# Reading a nanobody interface, swap by swap

The target is a FeS cluster biogenesis domain-containing protein from Magnetospirillum: MLTITDKAVSVLSSLCAEQAASLRISVNAGSCSGIQYDMSLEDEPADNDEVLTFGALKVLVDPPSTMWLTGVKVDYVDEGEGAGFKFENPAQAKKCACTGKCG

The starting binder is a nanobody (VHH): QVQLVESGGGLVQAGDSLRLACAASGITLSSYNVGWFRQAPGKEREYIARIFYDGSLTYYADSVKGRYTISRDNAKNTAYLQMNSLKPEDTANYYCAAQNKRSIGAYEHNYAYWGQGTQVTVSS

Backbone model:
């Protein structure tokens, strides 16, 4: 299941509140570049979205992305000179995704 | 028609500073996050910095953290990249790009508008 650290929840909740929106996280797992994690702000869930709640943060996940987010951790790195969102996945991304086969 | 135009590049010596500007037309930058990318010869394009539409959040890649500062002046419809303590490894073509404030992903495909680039060359 997707986890989001308290720090990341705080930052993302603030962004969503400023725009009166919910957070969408989506995964492009078929890319030749490997797994890509996208985030966007959206007003309304789609009919088939899974809605996850982390404190005040609502997260929308489309059905194809749900399986790719298991075990993923979203953190916000706020160290010294800069800050950013970090996606950590203990399982390594598949390098051969664009062929549909690994190896 | 949307245009992003970078300026401020040039040839400098190691240790010098440069300030790049990204002037926008055809869009109002206050509705866009602005990112900077760079591409050194023979390398893939690198995402190096982003500033959110209202200046509330910034991101820097580890390779530039502490040396570069991104900023914006929404009244001038312009974003800036201040580059300090430049090294020869910073030699690259630098691109600014804009993404809608609702698109907060950090990949190249998340950016709808791109400048043509400005060359920065750092000699030792």
């Amino acid at each position: 299941m997707l986890t989001i650290t308290d720090k990341a929840v705080s930052v993302l909740s603030s962004l969503c509140a400023e725009q009166a929106a919910s957070l969408r996280i989506s995964v492009n797992a078929g890319s030749c570049s490997g797994i890509q994690y996208d985030m966007s702000l959206e007003d309304e869930p789609a009919d088939n979205d899974e809605v996850l709640t982390f404190g005040a943060l609502k997260v929308l996940v489309d059905p194809p992305s749900t399986m790719w987010l298991t075990g993923v951790k979203v953190d916000y790195v706020d160290e010294g000179e800069g800050a950013g969102f970090k996606f950590e996945n203990p399982a390594q991304a598949k390098k051969c995704a664009c062929t549909g086969k690994c190896g | 028609q949307v245009q992003l135009v970078e300026s401020g590049g040039g040839l400098v010596q190691a240790g010098d500073s440069l300030r790049l500007a990204c002037a926008a037309s055809g869009i109002t930058l206050s509705s866009y996050n602005v990112g900077w990318f760079r591409q050194a010869p023979g390398k893939e394009r690198e995402y190096i910095a982003r500033i959110f539409y209202d200046g509330s959040l910034t991101y820097y890649a580890d390779s530039v953290k502490g040396r570069y500062t991104i900023s914006r002046d929404n009244a001038k419809n312009t974003a800036y990249l201040q580059m300090n303590s430049l090294k020869p490894e910073d030699t690259a073509n630098y691109y600014c790009a804009a993404q809608n404030k609702r698109s907060i992903g950090a990949y190249e495909h998340n950016y709808a508008y791109w400048g043509q680039g400005t060359q920065v060359t750092v000699s030792s």

The site spans a target helix carrying Leu15, Glu18 and Gln19, a strand from Gln36 to Glu42, and a loop around Gly82. The binder's CDR2 meets the helix, while CDR3 pairs with the strand through backbone hydrogen bonds. Numbering is sequential along each chain.

Every structure here, and every gain, loss or tie, is computed rather than measured. Each mutant is compared with the baseline, the best design so far.

## F52T + Y107R

Problem: What happens when aromatic residues in CDR2 and CDR3 turn polar?

Solution: Computed binding goes down sharply. In the baseline, binder Phe52 rests on target Leu15, and binder Tyr107 lies against target Gln36 and Tyr37. The mutant cannot be placed reliably, so neither swap can be singled out.

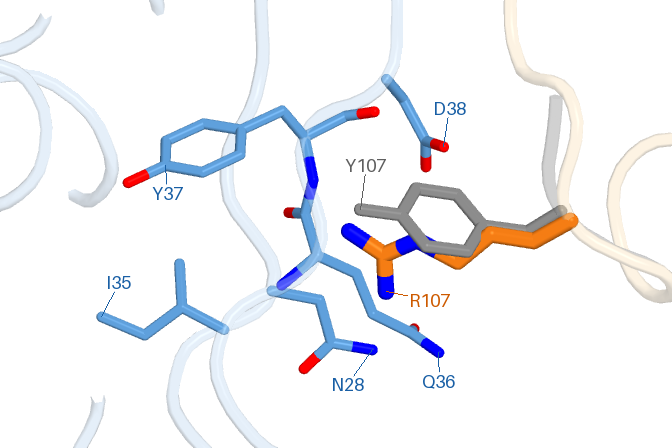
Y107R overlaid on the earlier pose near target Gln36, Tyr37 and Asp38, with the old side chain gray, the new one orange and target residues blue. These views use one predicted model apiece and draw its polar contacts as dashes; the text counts only contacts that most of the models share.

## T58I

Problem: Does a more hydrophobic side chain matter at this CDR2 position?

Solution: Computed binding holds about level. Threonine and isoleucine both merely graze target Ala83, leaving little to gain or lose. The baseline stays.

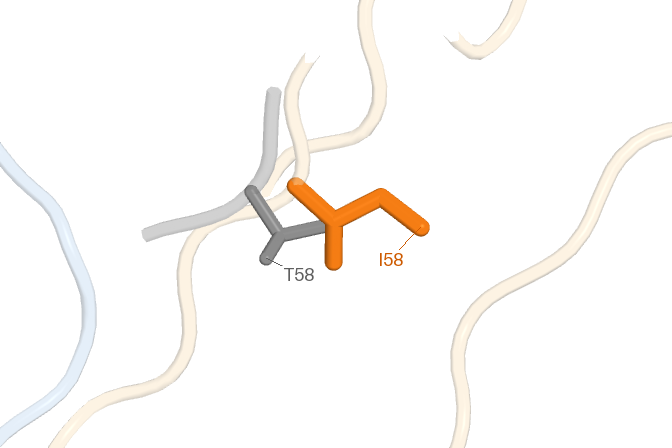
T58I, with no target residue close enough to draw.

## D54N + H109R

Problem: How does removing a negative charge from CDR2 and adding a positive one to CDR3 play out?

Solution: The pair is expected to enhance affinity and becomes the baseline. Binder Asp54 sat near the like-charged target Glu18, whereas Asn54 hydrogen-bonds to it. Binder Arg109 replaces histidine's hydrogen bond to target Asp38 with a salt bridge. Both swaps plausibly suit this acidic surface, though their shares are unknown.

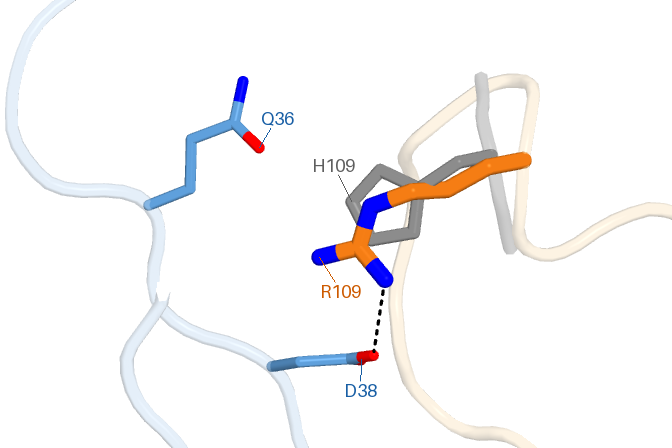
H109R beside target Gln36 and Asp38.

## Y59R

Problem: What does arginine do in place of this CDR2 tyrosine?

Solution: Computed binding goes down. Binder Tyr59 only brushed the target loop, while Arg59 presses against its Ala83 and Gly84. The extra contact does not explain the loss.

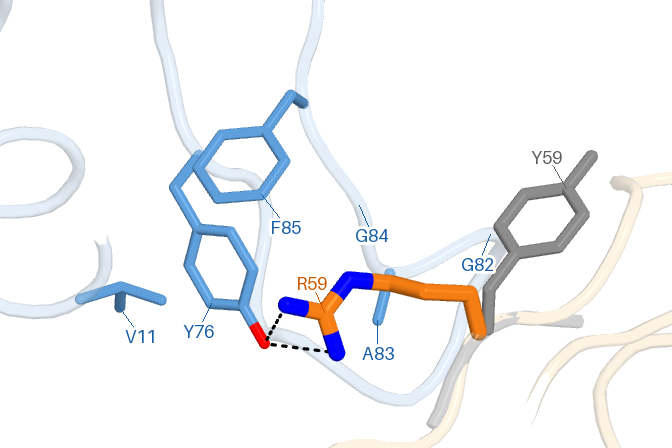
Y59R near target Tyr76, Ala83 and Gly84.

## G105T

Problem: What follows from giving this CDR3 glycine a side chain?

Solution: Computed binding goes up, and the swap is carried forward. Binder Thr105 keeps glycine's backbone pairing with target Met39, adds another hydrogen bond to that backbone, and nestles against target Asp38 and Met39. A small hydroxyl-bearing side chain seems to reinforce the pairing.

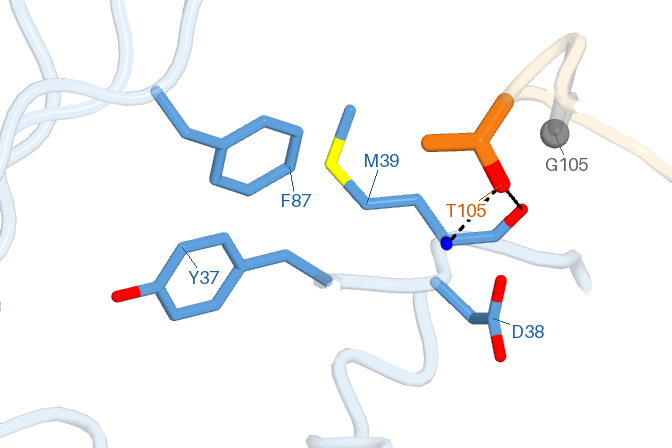
G105T beside target Asp38 and Met39.

## R102V + T105S

Problem: How does CDR3 respond to smaller side chains at these positions?

Solution: A large drop in affinity is expected, and the mutant has no dependable pose. Binder Arg102 hydrogen-bonded to target Gln19 and formed a salt bridge with target Asp43, which valine cannot do. Serine retains threonine's hydroxyl, making R102V the likelier cause, though it is not isolated.

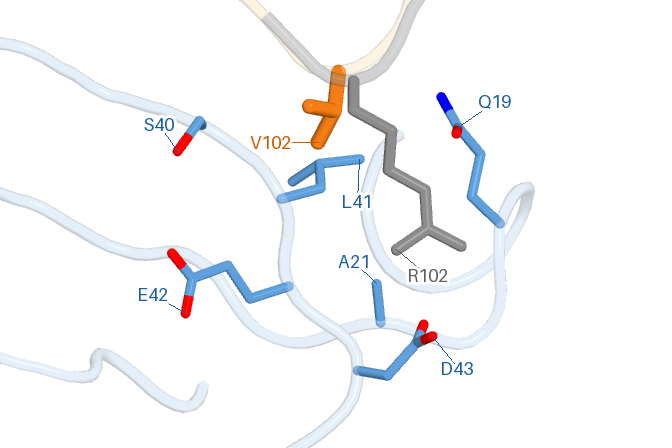
R102V overlaid on the earlier pose near target Gln19, Leu41 and Asp43.

## F52L + I104L

Problem: Can leucine stand in for other hydrophobic residues in CDR2 and CDR3?

Solution: These swaps are expected to reduce affinity. Binder Leu52 hardly reaches target Leu15, where phenylalanine rested. Binder Leu104 picks up Leu15 and keeps its backbone pairing, but loses isoleucine's contacts with target Ser40 and Phe85. Shape may matter as much as hydrophobicity, at either position.

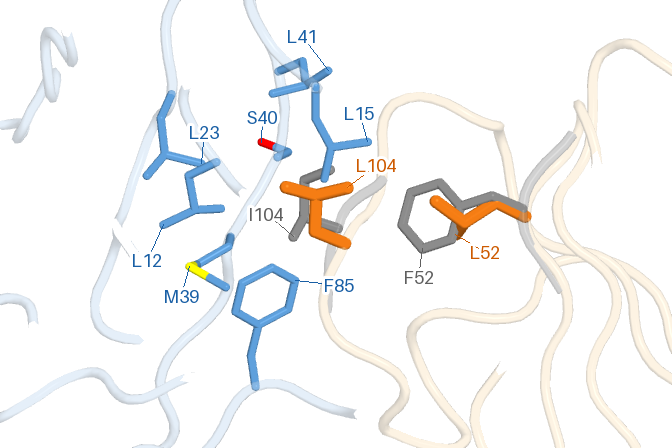
I104L and F52L among target Leu15, Met39, Leu41 and Phe85.

## R102Y + R109N

Problem: What if both these CDR3 arginines become neutral?

Solution: Computed binding goes down steeply. Binder Tyr102 still lies against target Gln19 and Leu41, but the salt bridge to target Asp43 is gone. Binder Asn109 loses the bridge to target Asp38 and scarcely meets Gln36. Packing apparently cannot replace these charge pairs.

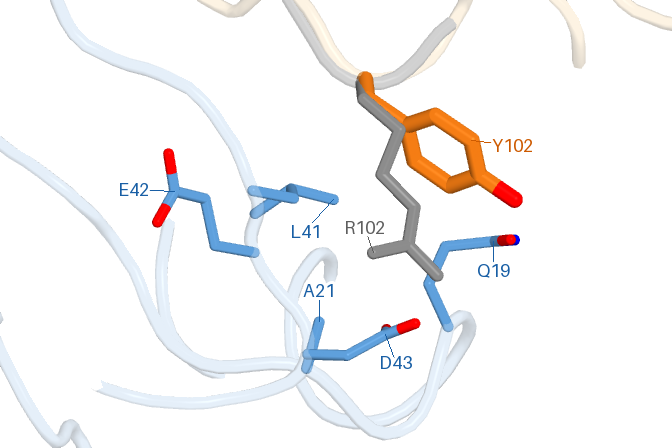
R102Y near target Gln19, Leu41 and Asp43.

## T105W

Problem: What does a large aromatic ring do at this CDR3 position?

Solution: It is expected to reduce affinity greatly. Binder Trp105 reaches target Phe85 and Phe87 and keeps its backbone pairing, but lacks threonine's additional hydrogen bond to target Met39. Binder Tyr59 also loses contact with the target loop, suggesting that the bulk disturbs the fit.

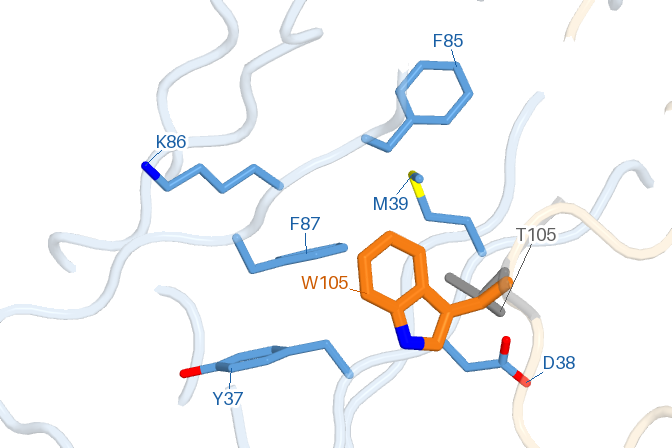
T105W among target Met39, Phe85 and Phe87.

## I104Y + N110R

Problem: How do a tyrosine and another arginine fare in CDR3?

Solution: Computed binding goes down heavily, and no credible pose emerges. Binder Ile104 fitted among target Met39, Leu41 and Phe85, where tyrosine may be too large or polar. Binder Asn110 only skimmed target Asp38, but its swap could also contribute.

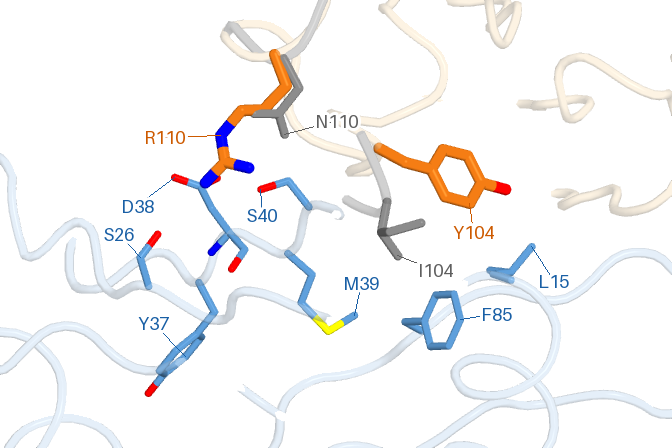
I104Y and N110R overlaid on the earlier pose near target Asp38, Met39 and Phe85.

## I104Y + R109H

Problem: What if that tyrosine comes with a return to the original histidine?

Solution: Affinity is expected to fall far below the baseline, and the placement is uncertain. Histidine is poorly suited to replace binder Arg109's salt bridge with target Asp38. Yet the starting design docked with His109, so suspicion falls more on the recurring I104Y.

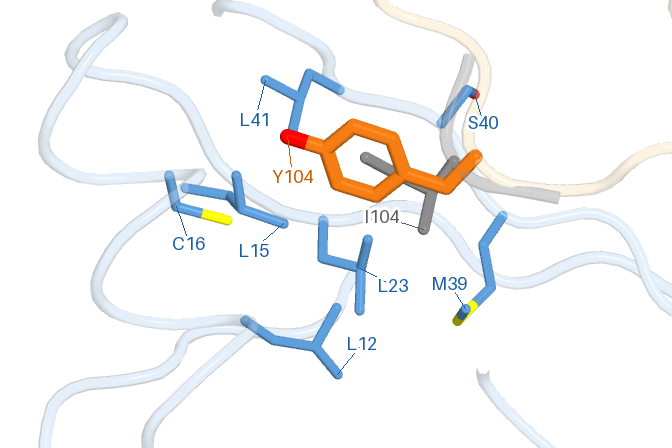
I104Y among target Leu15, Leu23, Met39 and Leu41.

## F52R

Problem: What happens when this CDR2 phenylalanine becomes positively charged?

Solution: Computed binding goes up, giving a new baseline. Binder Arg52 trades the ring's packing on target Leu15 for a salt bridge with target Glu18, while binder Ile104 now contacts Leu15. Arginine's length and charge seem to suit a helix where hydrophobic and acidic residues sit together.

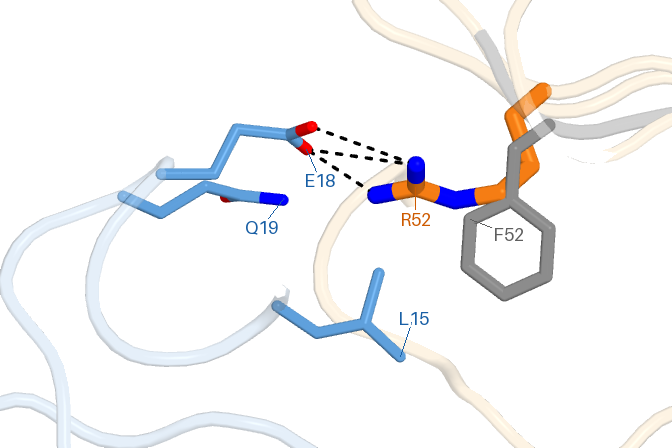
F52R beside target Leu15, Glu18 and Gln19.

## R102Y + N110M

Problem: How does CDR3 take to more hydrophobic residues at these positions?

Solution: The pair is expected to reduce affinity severely, and its docking is unreliable. Tyrosine cannot reproduce binder Arg102's salt bridge to target Asp43. Binder Asn110 had little contact with target Asp38, so R102Y looks the likelier cause, without being isolated.

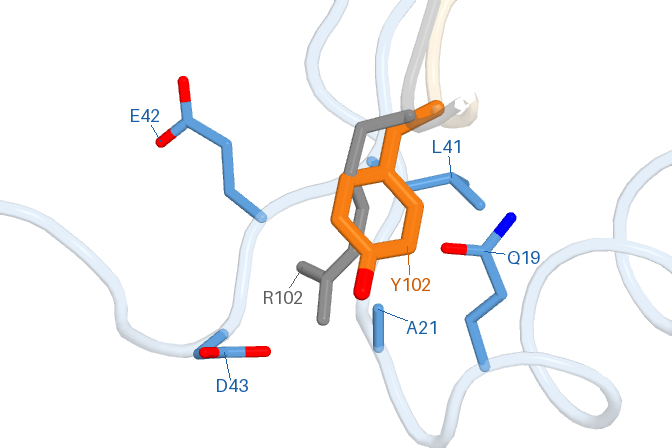
R102Y overlaid on the earlier pose near target Gln19, Leu41 and Asp43.

## Y59K + T105S

Problem: What comes of lysine in CDR2 together with serine in CDR3?

Solution: Enhanced affinity is expected, and both swaps join the baseline. Binder Lys59 keeps tyrosine's contact with target Ala83 and adds a hydrogen bond to target Tyr76. Binder Ser105 preserves threonine's contacts with target Asp38 and Met39. Elsewhere, binder Tyr47 engages target Gly82, while binder Tyr107 leaves the strand. Neither swap earns sole credit, and the earlier Y59R suggests that charge alone is not enough at position 59.

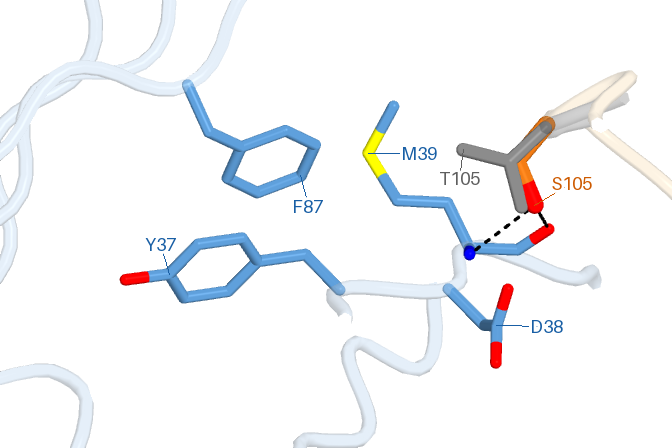
T105S beside target Asp38 and Met39.

## A106N

Problem: What does a larger, polar residue do in place of this CDR3 alanine?

Solution: Computed binding goes down. Binder Ala106 tucked against target Gly82 and Ala83, whereas Asn106 makes no lasting contact. Binder Tyr47 also loses Gly82, although binder Tyr107 regains the strand. This spot probably suits a small side chain.

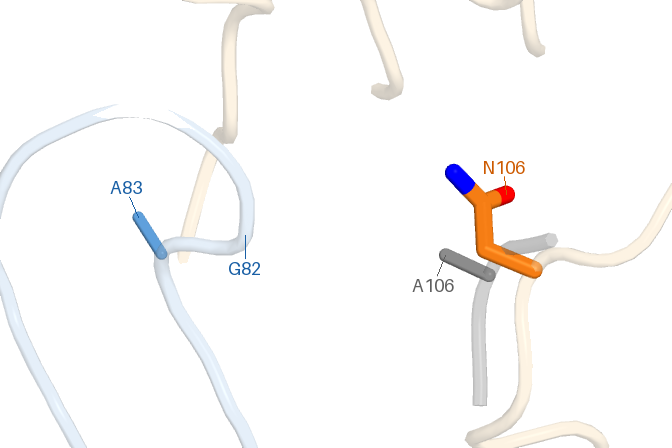
A106N near target Gly82 and Ala83.

## S103F + R109H

Problem: How do phenylalanine and histidine work together in CDR3?

Solution: A steep loss of affinity is expected, with no trustworthy pose. Binder Ser103 lay at the fringe of target Met39 and Ser40, where a ring might disturb the strand pairing. Removing binder Arg109 also gives up the salt bridge to target Asp38. Either could matter.

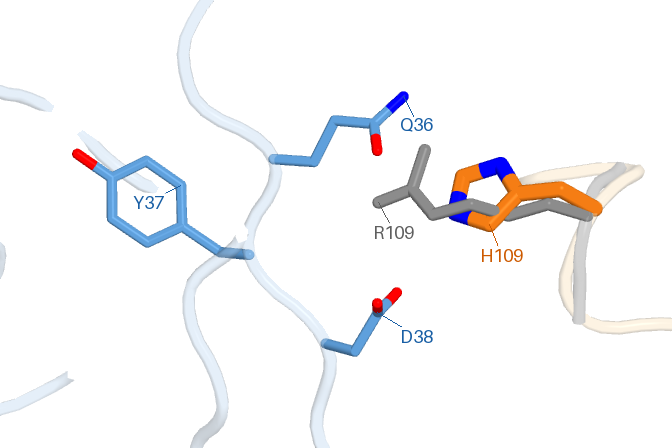
R109H overlaid on the earlier pose near target Gln36, Tyr37 and Asp38.

## R109T + N110P

Problem: What happens with threonine and proline side by side in CDR3?

Solution: Computed binding goes down markedly, and the complex cannot be modelled with confidence. In this baseline, binder Arg109 and Asn110 both bond to target Asp38. Threonine lacks the charge, while proline donates no hydrogen bond and may reshape the loop.

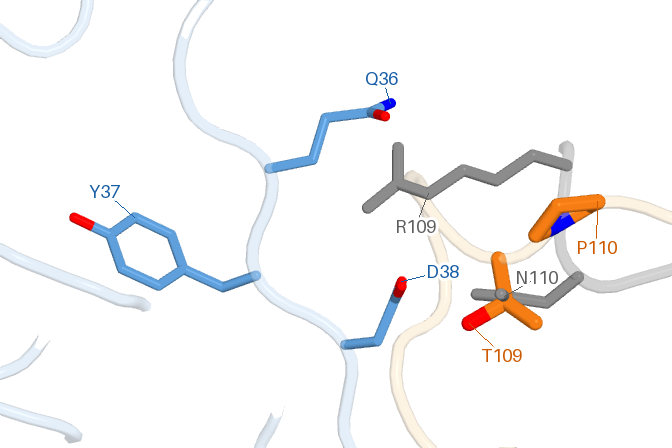
R109T and N110P near target Gln36, Tyr37 and Asp38.

## R102E

Problem: What does reversing this CDR3 charge do?

Solution: It is expected to reduce affinity drastically, leaving no reliable pose. Binder Arg102 paired with target Asp43, which glutamate would probably repel. This lone swap gives the clearest evidence that the position matters.

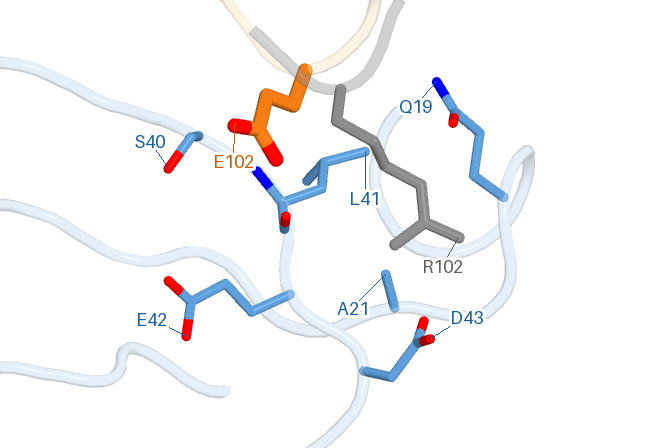
R102E overlaid on the earlier pose near target Gln19, Glu42 and Asp43.

## The resulting design

The best design carries F52R + D54N + Y59K + G105S + H109R. Its computed binding is far above that of the start, and its interface is predicted with confidence.

Its sequence is: QVQLVESGGGLVQAGDSLRLACAASGITLSSYNVGWFRQAPGKEREYIARIRYNGSLTKYADSVKGRYTISRDNAKNTAYLQMNSLKPEDTANYYCAAQNKRSISAYERNYAYWGQGTQVTVSS

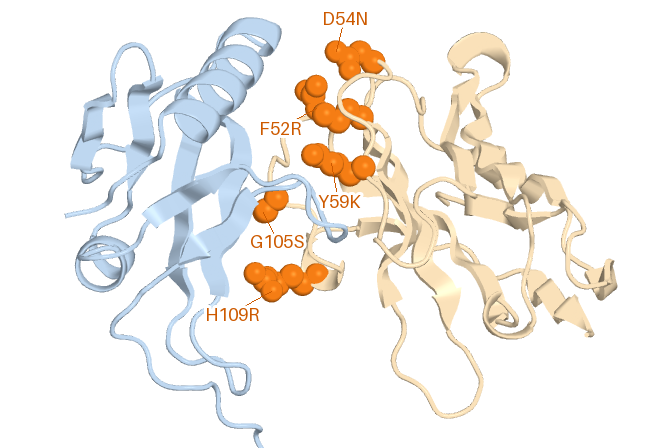
The whole final complex, with the target pale blue, the binder pale orange and side chains that differ from the start as orange spheres.

## What this target wants

The predictions favor positive charges placed opposite the target's acids: binder Arg52 at Glu18, Arg102 at Asp43 and Arg109 at Asp38. Neutral binder Asn54 and Asn110 add hydrogen bonds to Glu18 and Asp38, while binder Lys59 reaches target Tyr76.

They also favor CDR3 backbone pairing with target Met39 and Leu41. Binder position 104 suits isoleucine, seated among target Leu15, Leu23 and Phe85. Position 105 suits serine or threonine, and 106 a compact alanine.

The predictions discourage acids facing acids, losing the arginines at binder positions 102 and 109, and bulky rings at 103 to 105, although the rings at 103 and 104 were only tried alongside other swaps.